Swapping side chains on a nanobody against a divalent cation tolerance protein

The binder covered a largely helical face of the divalent cation tolerance protein from Polynucleobacter, where a hydrophobic patch lay beside a cluster of charged and polar side chains. All structures and effects on binding here came from a structure prediction model and were plausible estimates, not measurements.

The target sequence: MQYEPIIVQFSAPSTEVAESIGTHLLHEKMIACVHISSPVKSIYHWEGEVEQSTECIVQAKTFSIFWAPIEAKILELHPYSVPEILALPIRDISHYYYVWMIQEIIEKGNN

The starting nanobody: QVQLQESGGGLVQAGGSLRLSCAASGNSISDLVMGWYRQAPGKEREFVAAITSDGTTVYADSVKGRFTISRDNAKNTVYLQMNSLKPEDTAVYYCASIGYDYWGQGTQVTVSS

Residues were numbered sequentially along each chain, not by an antibody scheme. At the start, the binder's CDR2 loop met target H24, E28, K73 and E76 through polar contacts. Binder V33, F47 and V58 covered parts of the patch formed by target M30, A68, P69 and A72, while CDR3 reached target I65, F66 and I106. Each mutant was built on and compared with the reference, the best design up to that point.

1. Swapping D to R at position 54 and G to R at position 99 was worth a look, because it greatly impaired predicted binding. The model could not place this mutant reliably. In CDR2, D54 had hydrogen bonded to target H24 and formed a salt bridge with target K73, which arginine would tend to repel. The other arginine added bulk in CDR3, where glycine had only grazed the target.

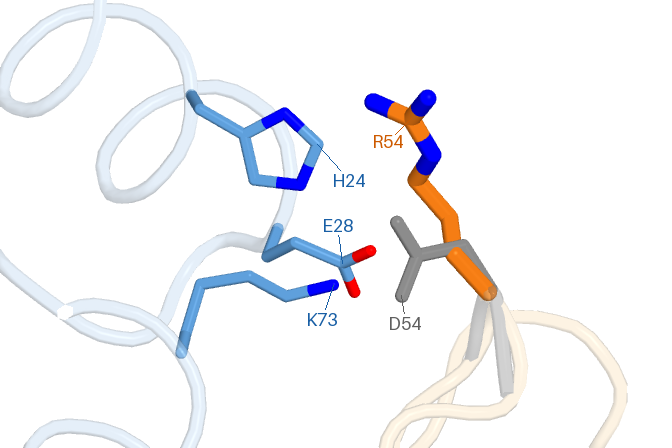
D to R at position 54, overlaid on the reference pose near target H24, E28 and K73, with the old side chain gray, the new one orange and target residues blue. Each close-up shows one of several predicted models, with close polar atoms joined by dashes; the discussion ignores those that don't recur across predictions.

2. Swapping T to I at position 52 and I to L at position 98 probably impaired binding. T52 in CDR2 had rested on target M30, and I98 in CDR3 on target I65 and F66. Both replacements were greasy enough for such neighbors, but isoleucine removed a hydroxyl near the polar cluster. With no dependable model of the complex, the cause stayed open.

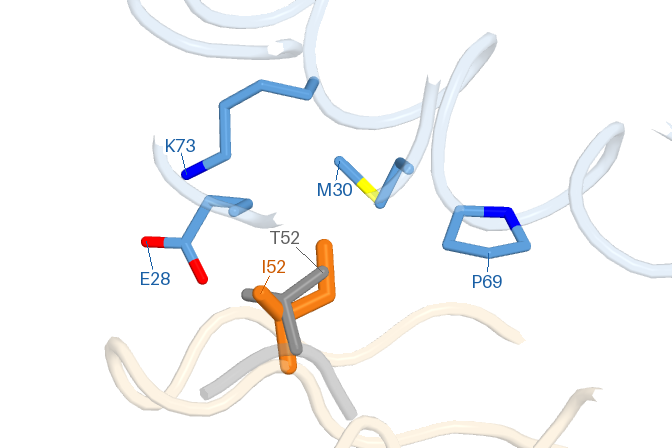
T to I at position 52, with target E28, M30, P69 and K73.

3. With I to Y at position 98 and Y to N at position 100, the modelled interaction lost strength against the reference. Its geometry was uncertain. The swaps brought a larger ring to target I65 and F66 and removed the ring that had lain against target I106 and E107. Either could have disturbed the fit of CDR3.

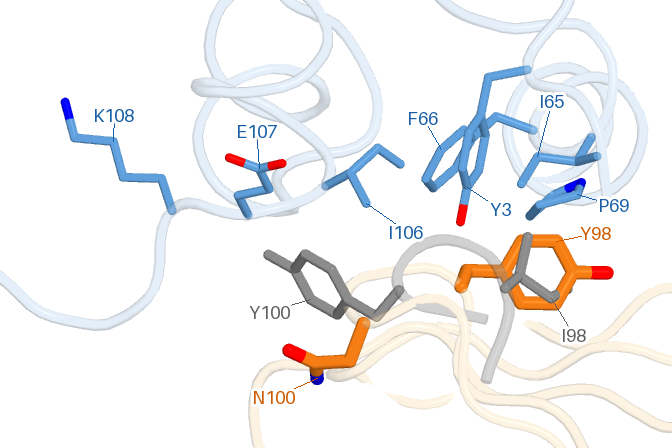
I to Y at position 98 and Y to N at position 100, with target I65, F66, I106 and E107.

4. Here was the takeaway for T to R at position 52 and Y to V at position 100: predicted binding deteriorated sharply. No trustworthy arrangement emerged. A long, charged arginine may have been hard to accommodate where threonine had touched target M30, and valine had less reach toward target I106 and E107 than tyrosine.

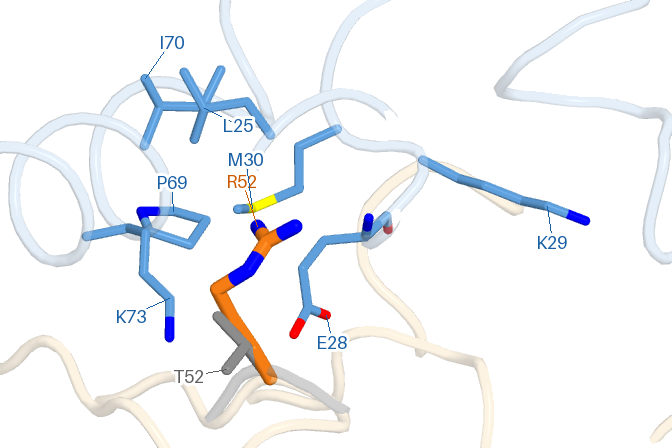
T to R at position 52, overlaid on the reference pose near target E28, M30 and K73.

5. According to the structural model, V to S at position 58 with G to T at position 99 increased binding to the target. V58 had touched target A68, P69 and A72; serine kept only A68, while binder A50 now reached target P69. T99 brushed target E28, K29, F66 and I105. The smaller residue at 58 may have let the binder settle differently, though neither swap was tested alone. This mutant became the reference.

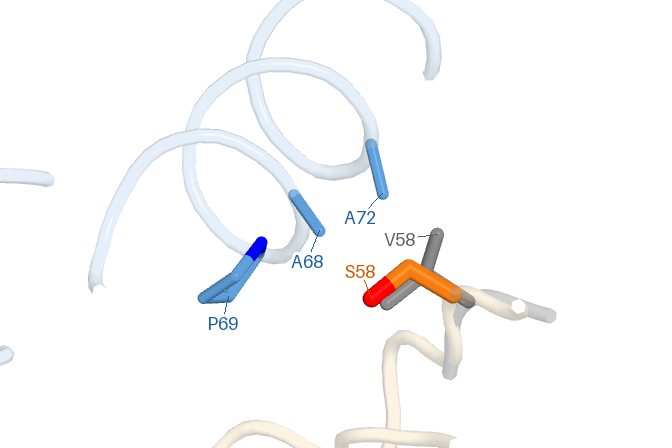
V to S at position 58, with target A68, P69 and A72.

6. Swapping D to E at position 54 and T to E at position 57 merited a look, because it improved computed binding. E54 kept the hydrogen bond to target H24 and the salt bridge to target K73. It added packing and a backbone hydrogen bond with target E28, despite their like charges, and binder T52 gained a hydrogen bond to E28 while losing contact with target K73. Position 57 only skimmed target A72, before and after. The contacts suggested that glutamate's extra reach at 54 helped, but both swaps entered the new reference together.

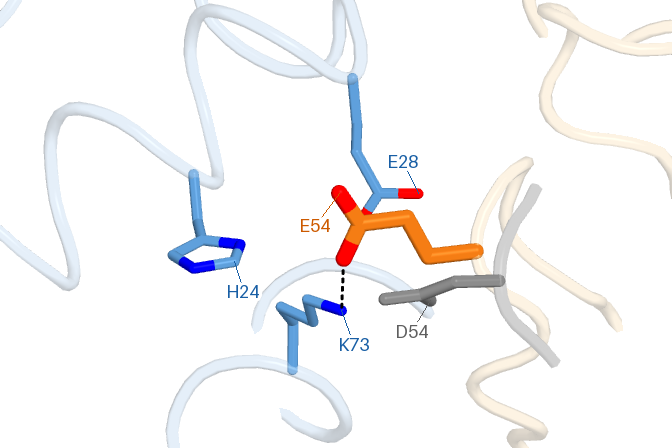
D to E at position 54, with target H24, E28 and K73.

7. Swapping S to T at position 58 and T to F at position 99 probably impaired binding severely. The model found no convincing placement. Both swaps added bulk, a methyl group beside target A68 and a ring where T99 had lightly met target K29, F66 and I105. Light contact did not necessarily mean spare room.

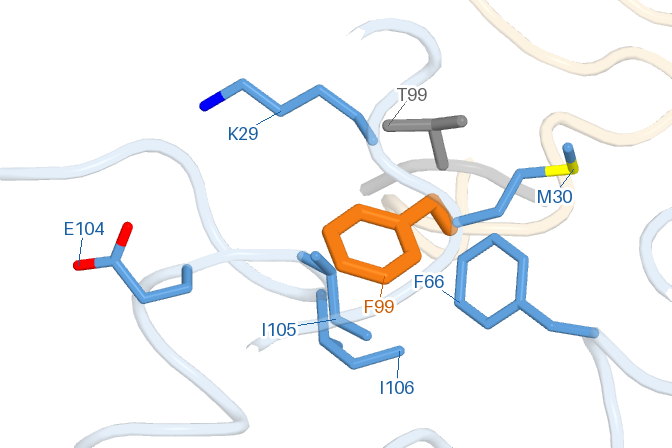
T to F at position 99, overlaid on the reference pose near target K29, F66 and I105.

8. With T to G at position 99 and Y to D at position 100, the predicted interaction lost much of the reference's strength. Y100 had by now formed backbone hydrogen bonds with target I105 and I106 and lay along target I105 to K108. Aspartate brought negative charge near target E107, and glycine may have loosened the loop, but the resulting complex was too uncertain to confirm either idea.

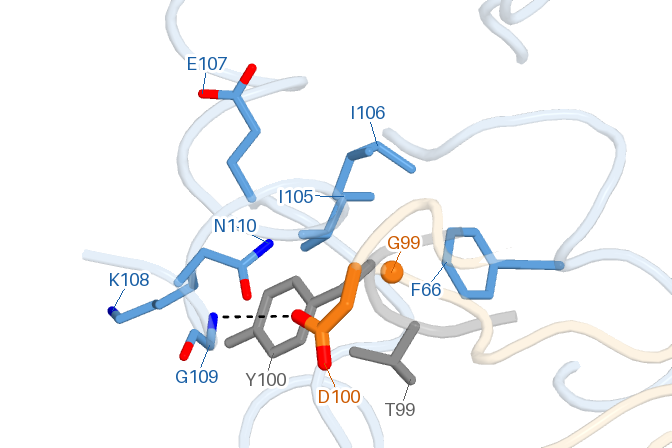
T to G at position 99 and Y to D at position 100, with target F66, I105, I106 and E107.

9. The takeaway for S to A at position 53, E to Q at position 57, I to Y at position 98 and Y to W at position 100 was that modelled binding deteriorated badly. The mutant could not be positioned with confidence. Alanine removed a hydroxyl where S53 had hydrogen bonded to target E28, and the larger rings may have crowded CDR3 against target F66 and I106.

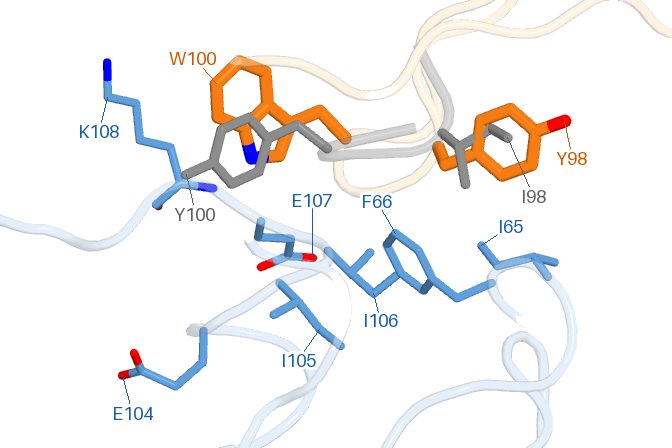
I to Y at position 98 and Y to W at position 100, overlaid on the reference pose near target I65, F66 and I106.

10. According to the model, S to G at position 58 with T to L at position 99 greatly decreased binding. Glycine removed the side chain that had touched target A68, while leucine put a larger, purely hydrophobic group near target K29 and F66. Without a reliable structure, their effects could not be separated.

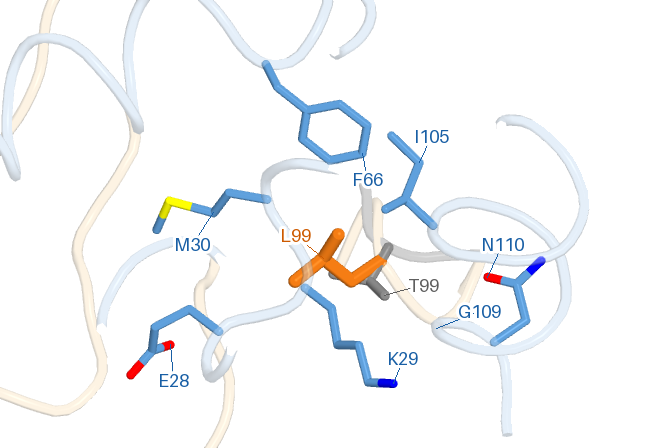
T to L at position 99, with target K29, F66 and I105.

11. Swapping G to D at position 55 and T to S at position 56 deserved a look, because it strongly impaired predicted binding. The binder shifted on the target. T56 had lain against target A72, K73 and E76 and hydrogen bonded to the latter two; serine instead bonded to target H24 and K73 and touched target E28. Despite new contacts elsewhere, binder V33 left target M30 and P69, and binder S53 lost its backbone bond to E28. Position 55 made no lasting contact either way, so losing glycine's flexibility or threonine's methyl group may have unseated the loop.

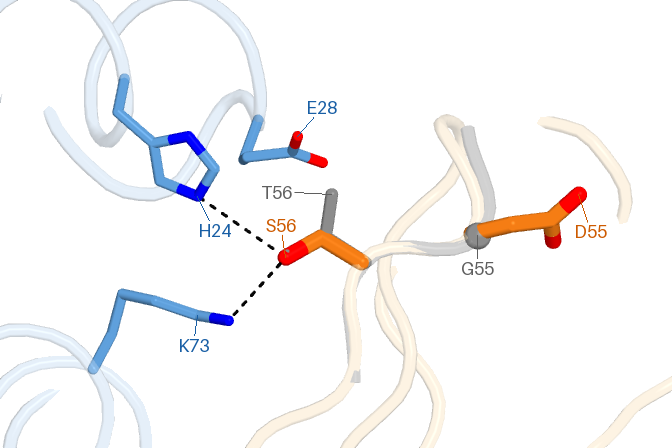
G to D at position 55 and T to S at position 56, with the old binder overlaid on the new pose near target H24, E28 and K73.

12. Swapping T to S at position 56, E to T at position 57, S to V at position 58 and D to G at position 101 probably impaired binding a great deal. The docking was unreliable. The mutant again trimmed T56, undid earlier swaps near target A68 and A72, and removed the aspartate from a position that had hydrogen bonded to target Y3. No single cause could be assigned.

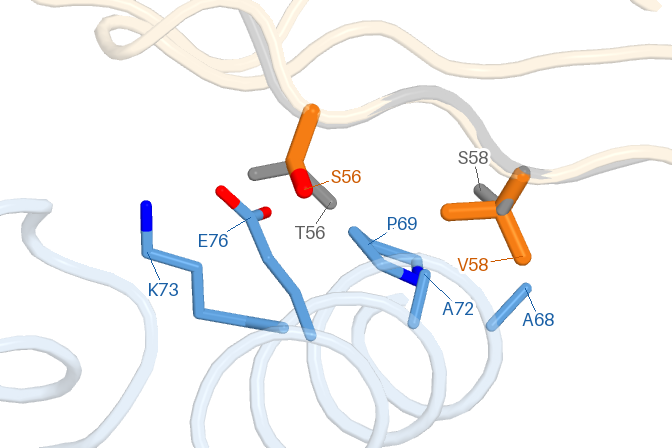
T to S at position 56 and S to V at position 58, overlaid on the reference pose near target A68, A72, K73 and E76.

13. With S to H at position 58 and T to G at position 99, the computed interaction fell far below the reference in strength. No clear binding arrangement remained. Histidine may have been too large beside target A68, and glycine gave up threonine's light contacts with target K29, F66 and I105.

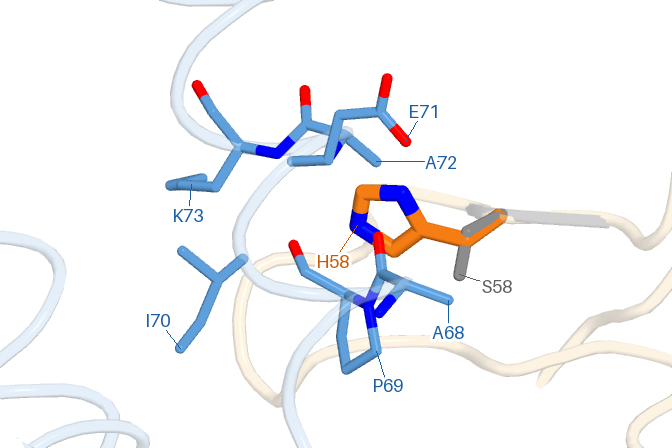
S to H at position 58, overlaid on the reference pose near target A68, P69 and A72.

14. For E to A at position 57 and T to D at position 99, the takeaway was that predicted binding deteriorated steeply. E57 had scarcely met target A72, so its contacts explained little. Aspartate might have paired with target K29, but it also placed a charge near hydrophobic target F66 and I105. The model could not settle on a placement.

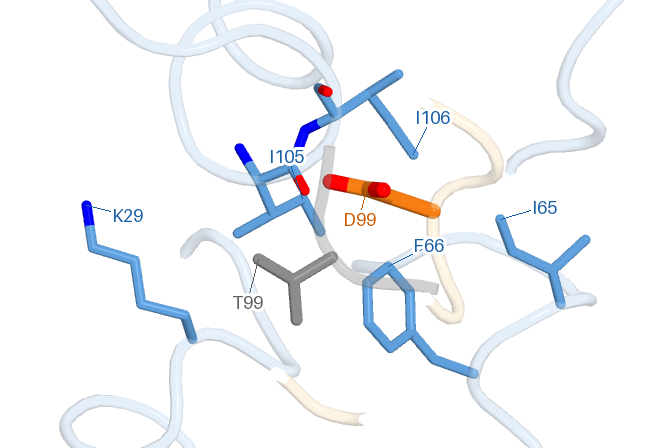
T to D at position 99, overlaid on the reference pose near target K29, F66 and I105.

15. According to the structural model, T to E at position 56 with I to V at position 98 decreased binding by a wide margin. The complex was poorly defined. Glutamate could have been repelled by target E76, to which threonine had hydrogen bonded, and valine offered less surface to target I65 and F66.

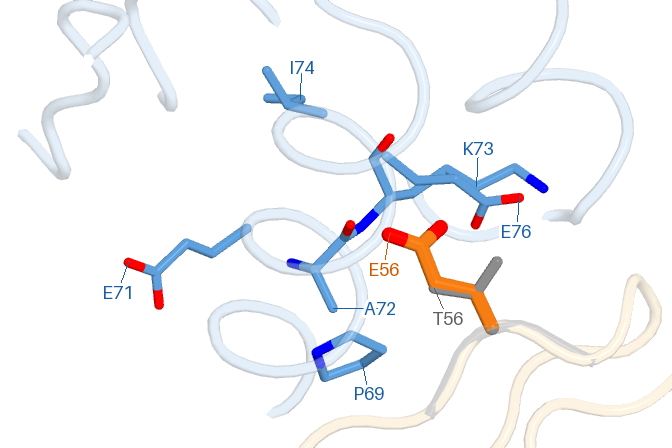
T to E at position 56, overlaid on the reference pose near target A72, K73 and E76.

16. Swapping E to D at position 54, S to V at position 58, I to L at position 98 and T to V at position 99 was worth examining, because it greatly impaired modelled binding. The mutant shortened the acid that reached target H24, E28 and K73, replaced hydroxyls near target A68 and K29 with methyl groups, and reshaped the side chain on target I65 and F66. No credible structure showed which change mattered.

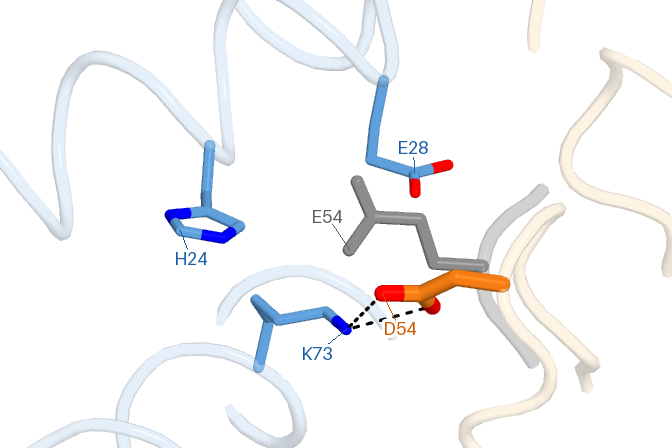
E to D at position 54, with target H24, E28 and K73.

17. Swapping T to N at position 52 and S to Y at position 58 probably impaired binding heavily. The binder's position became uncertain. Asparagine could still hydrogen bond but lacked the compact shape with which T52 had served both target E28 and M30. Tyrosine may have been too bulky beside target A68.

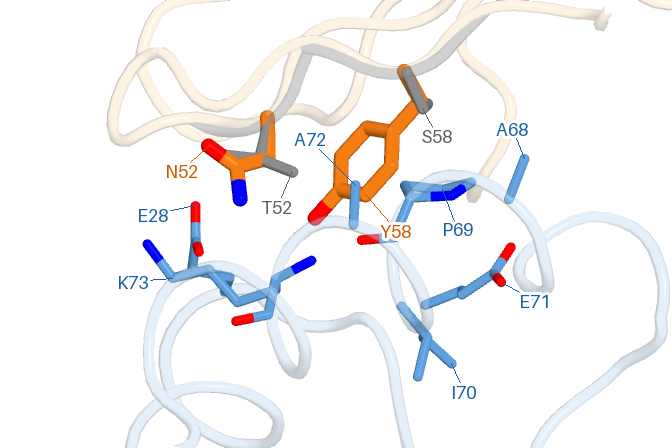
T to N at position 52 and S to Y at position 58, overlaid on the reference pose near target E28, A68 and A72.

18. With L to Q at position 32, I to L at position 98, Y to S at position 100 and D to G at position 101, the predicted interaction gained strength over the reference. L98 kept the packing on target I65 and F66. Both L98 and G101 made backbone hydrogen bonds to target Y3, replacing D101's contacts there. S100 gave up tyrosine's hold on target I105 to K108 for a backbone hydrogen bond to target N110. Binder V33 reached target F66 and binder W103 met target M1, although T56 stopped packing against target E76. Position 32, in CDR1, had no steady contact before or after. Smaller side chains may have let CDR3 reseat itself, but L98 and G101 had each appeared in losing mutants, so the credit belonged to the combination. It became the reference.

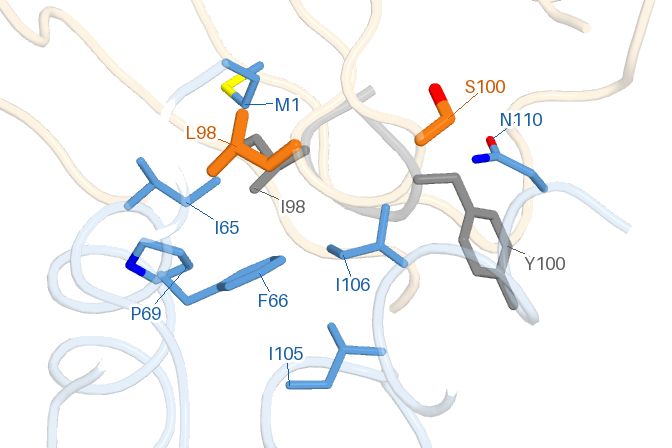
I to L at position 98 and Y to S at position 100, with target I65, F66, I106 and N110.

The best design overall was mutant 18, which also carried the swaps from mutants 5 and 6. It was predicted to bind far better than the start, with a confidently modelled interface.

Its sequence: QVQLQESGGGLVQAGGSLRLSCAASGNSISDQVMGWYRQAPGKEREFVAAITSEGTESYADSVKGRFTISRDNAKNTVYLQMNSLKPEDTAVYYCASLTSGYWGQGTQVTVSS

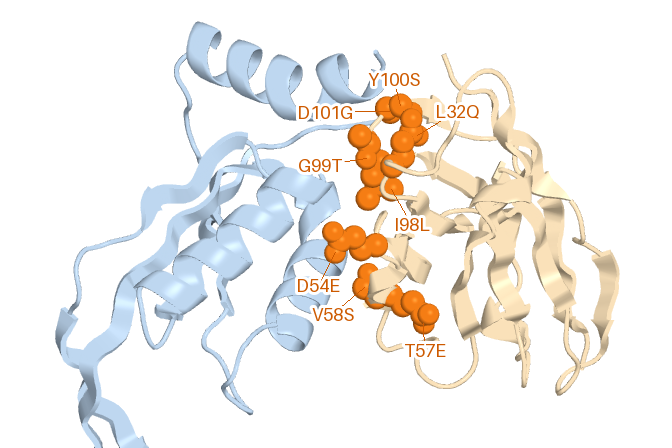
The final complex, with the target pale blue, the binder pale orange and side chains that differ from the start as orange spheres.

For this target, the predictions favored a polar CDR2 beside a compact hydrophobic core. Binder T52 and S53 offered small hydroxyl side chains to target E28, E54 supplied a long acid for target K73, and T56 combined packing with hydrogen bonds to target K73 and E76. Binder V33, F47 and A50 covered target M30, F66, A68 and P69, with a small serine at 58 beside them. In CDR3, the model favored an aliphatic residue at 98 for target I65 and F66, threonine at 99 against target K29, and the small S100 and G101 together, with backbone hydrogen bonds to target N110 and Y3.

The predictions argued against a positive charge at 54, replacing T52 or T56, and putting large side chains at 58 or 99. Because swaps always came in groups, these preferences were inferences about combinations, and actual binding remained untested.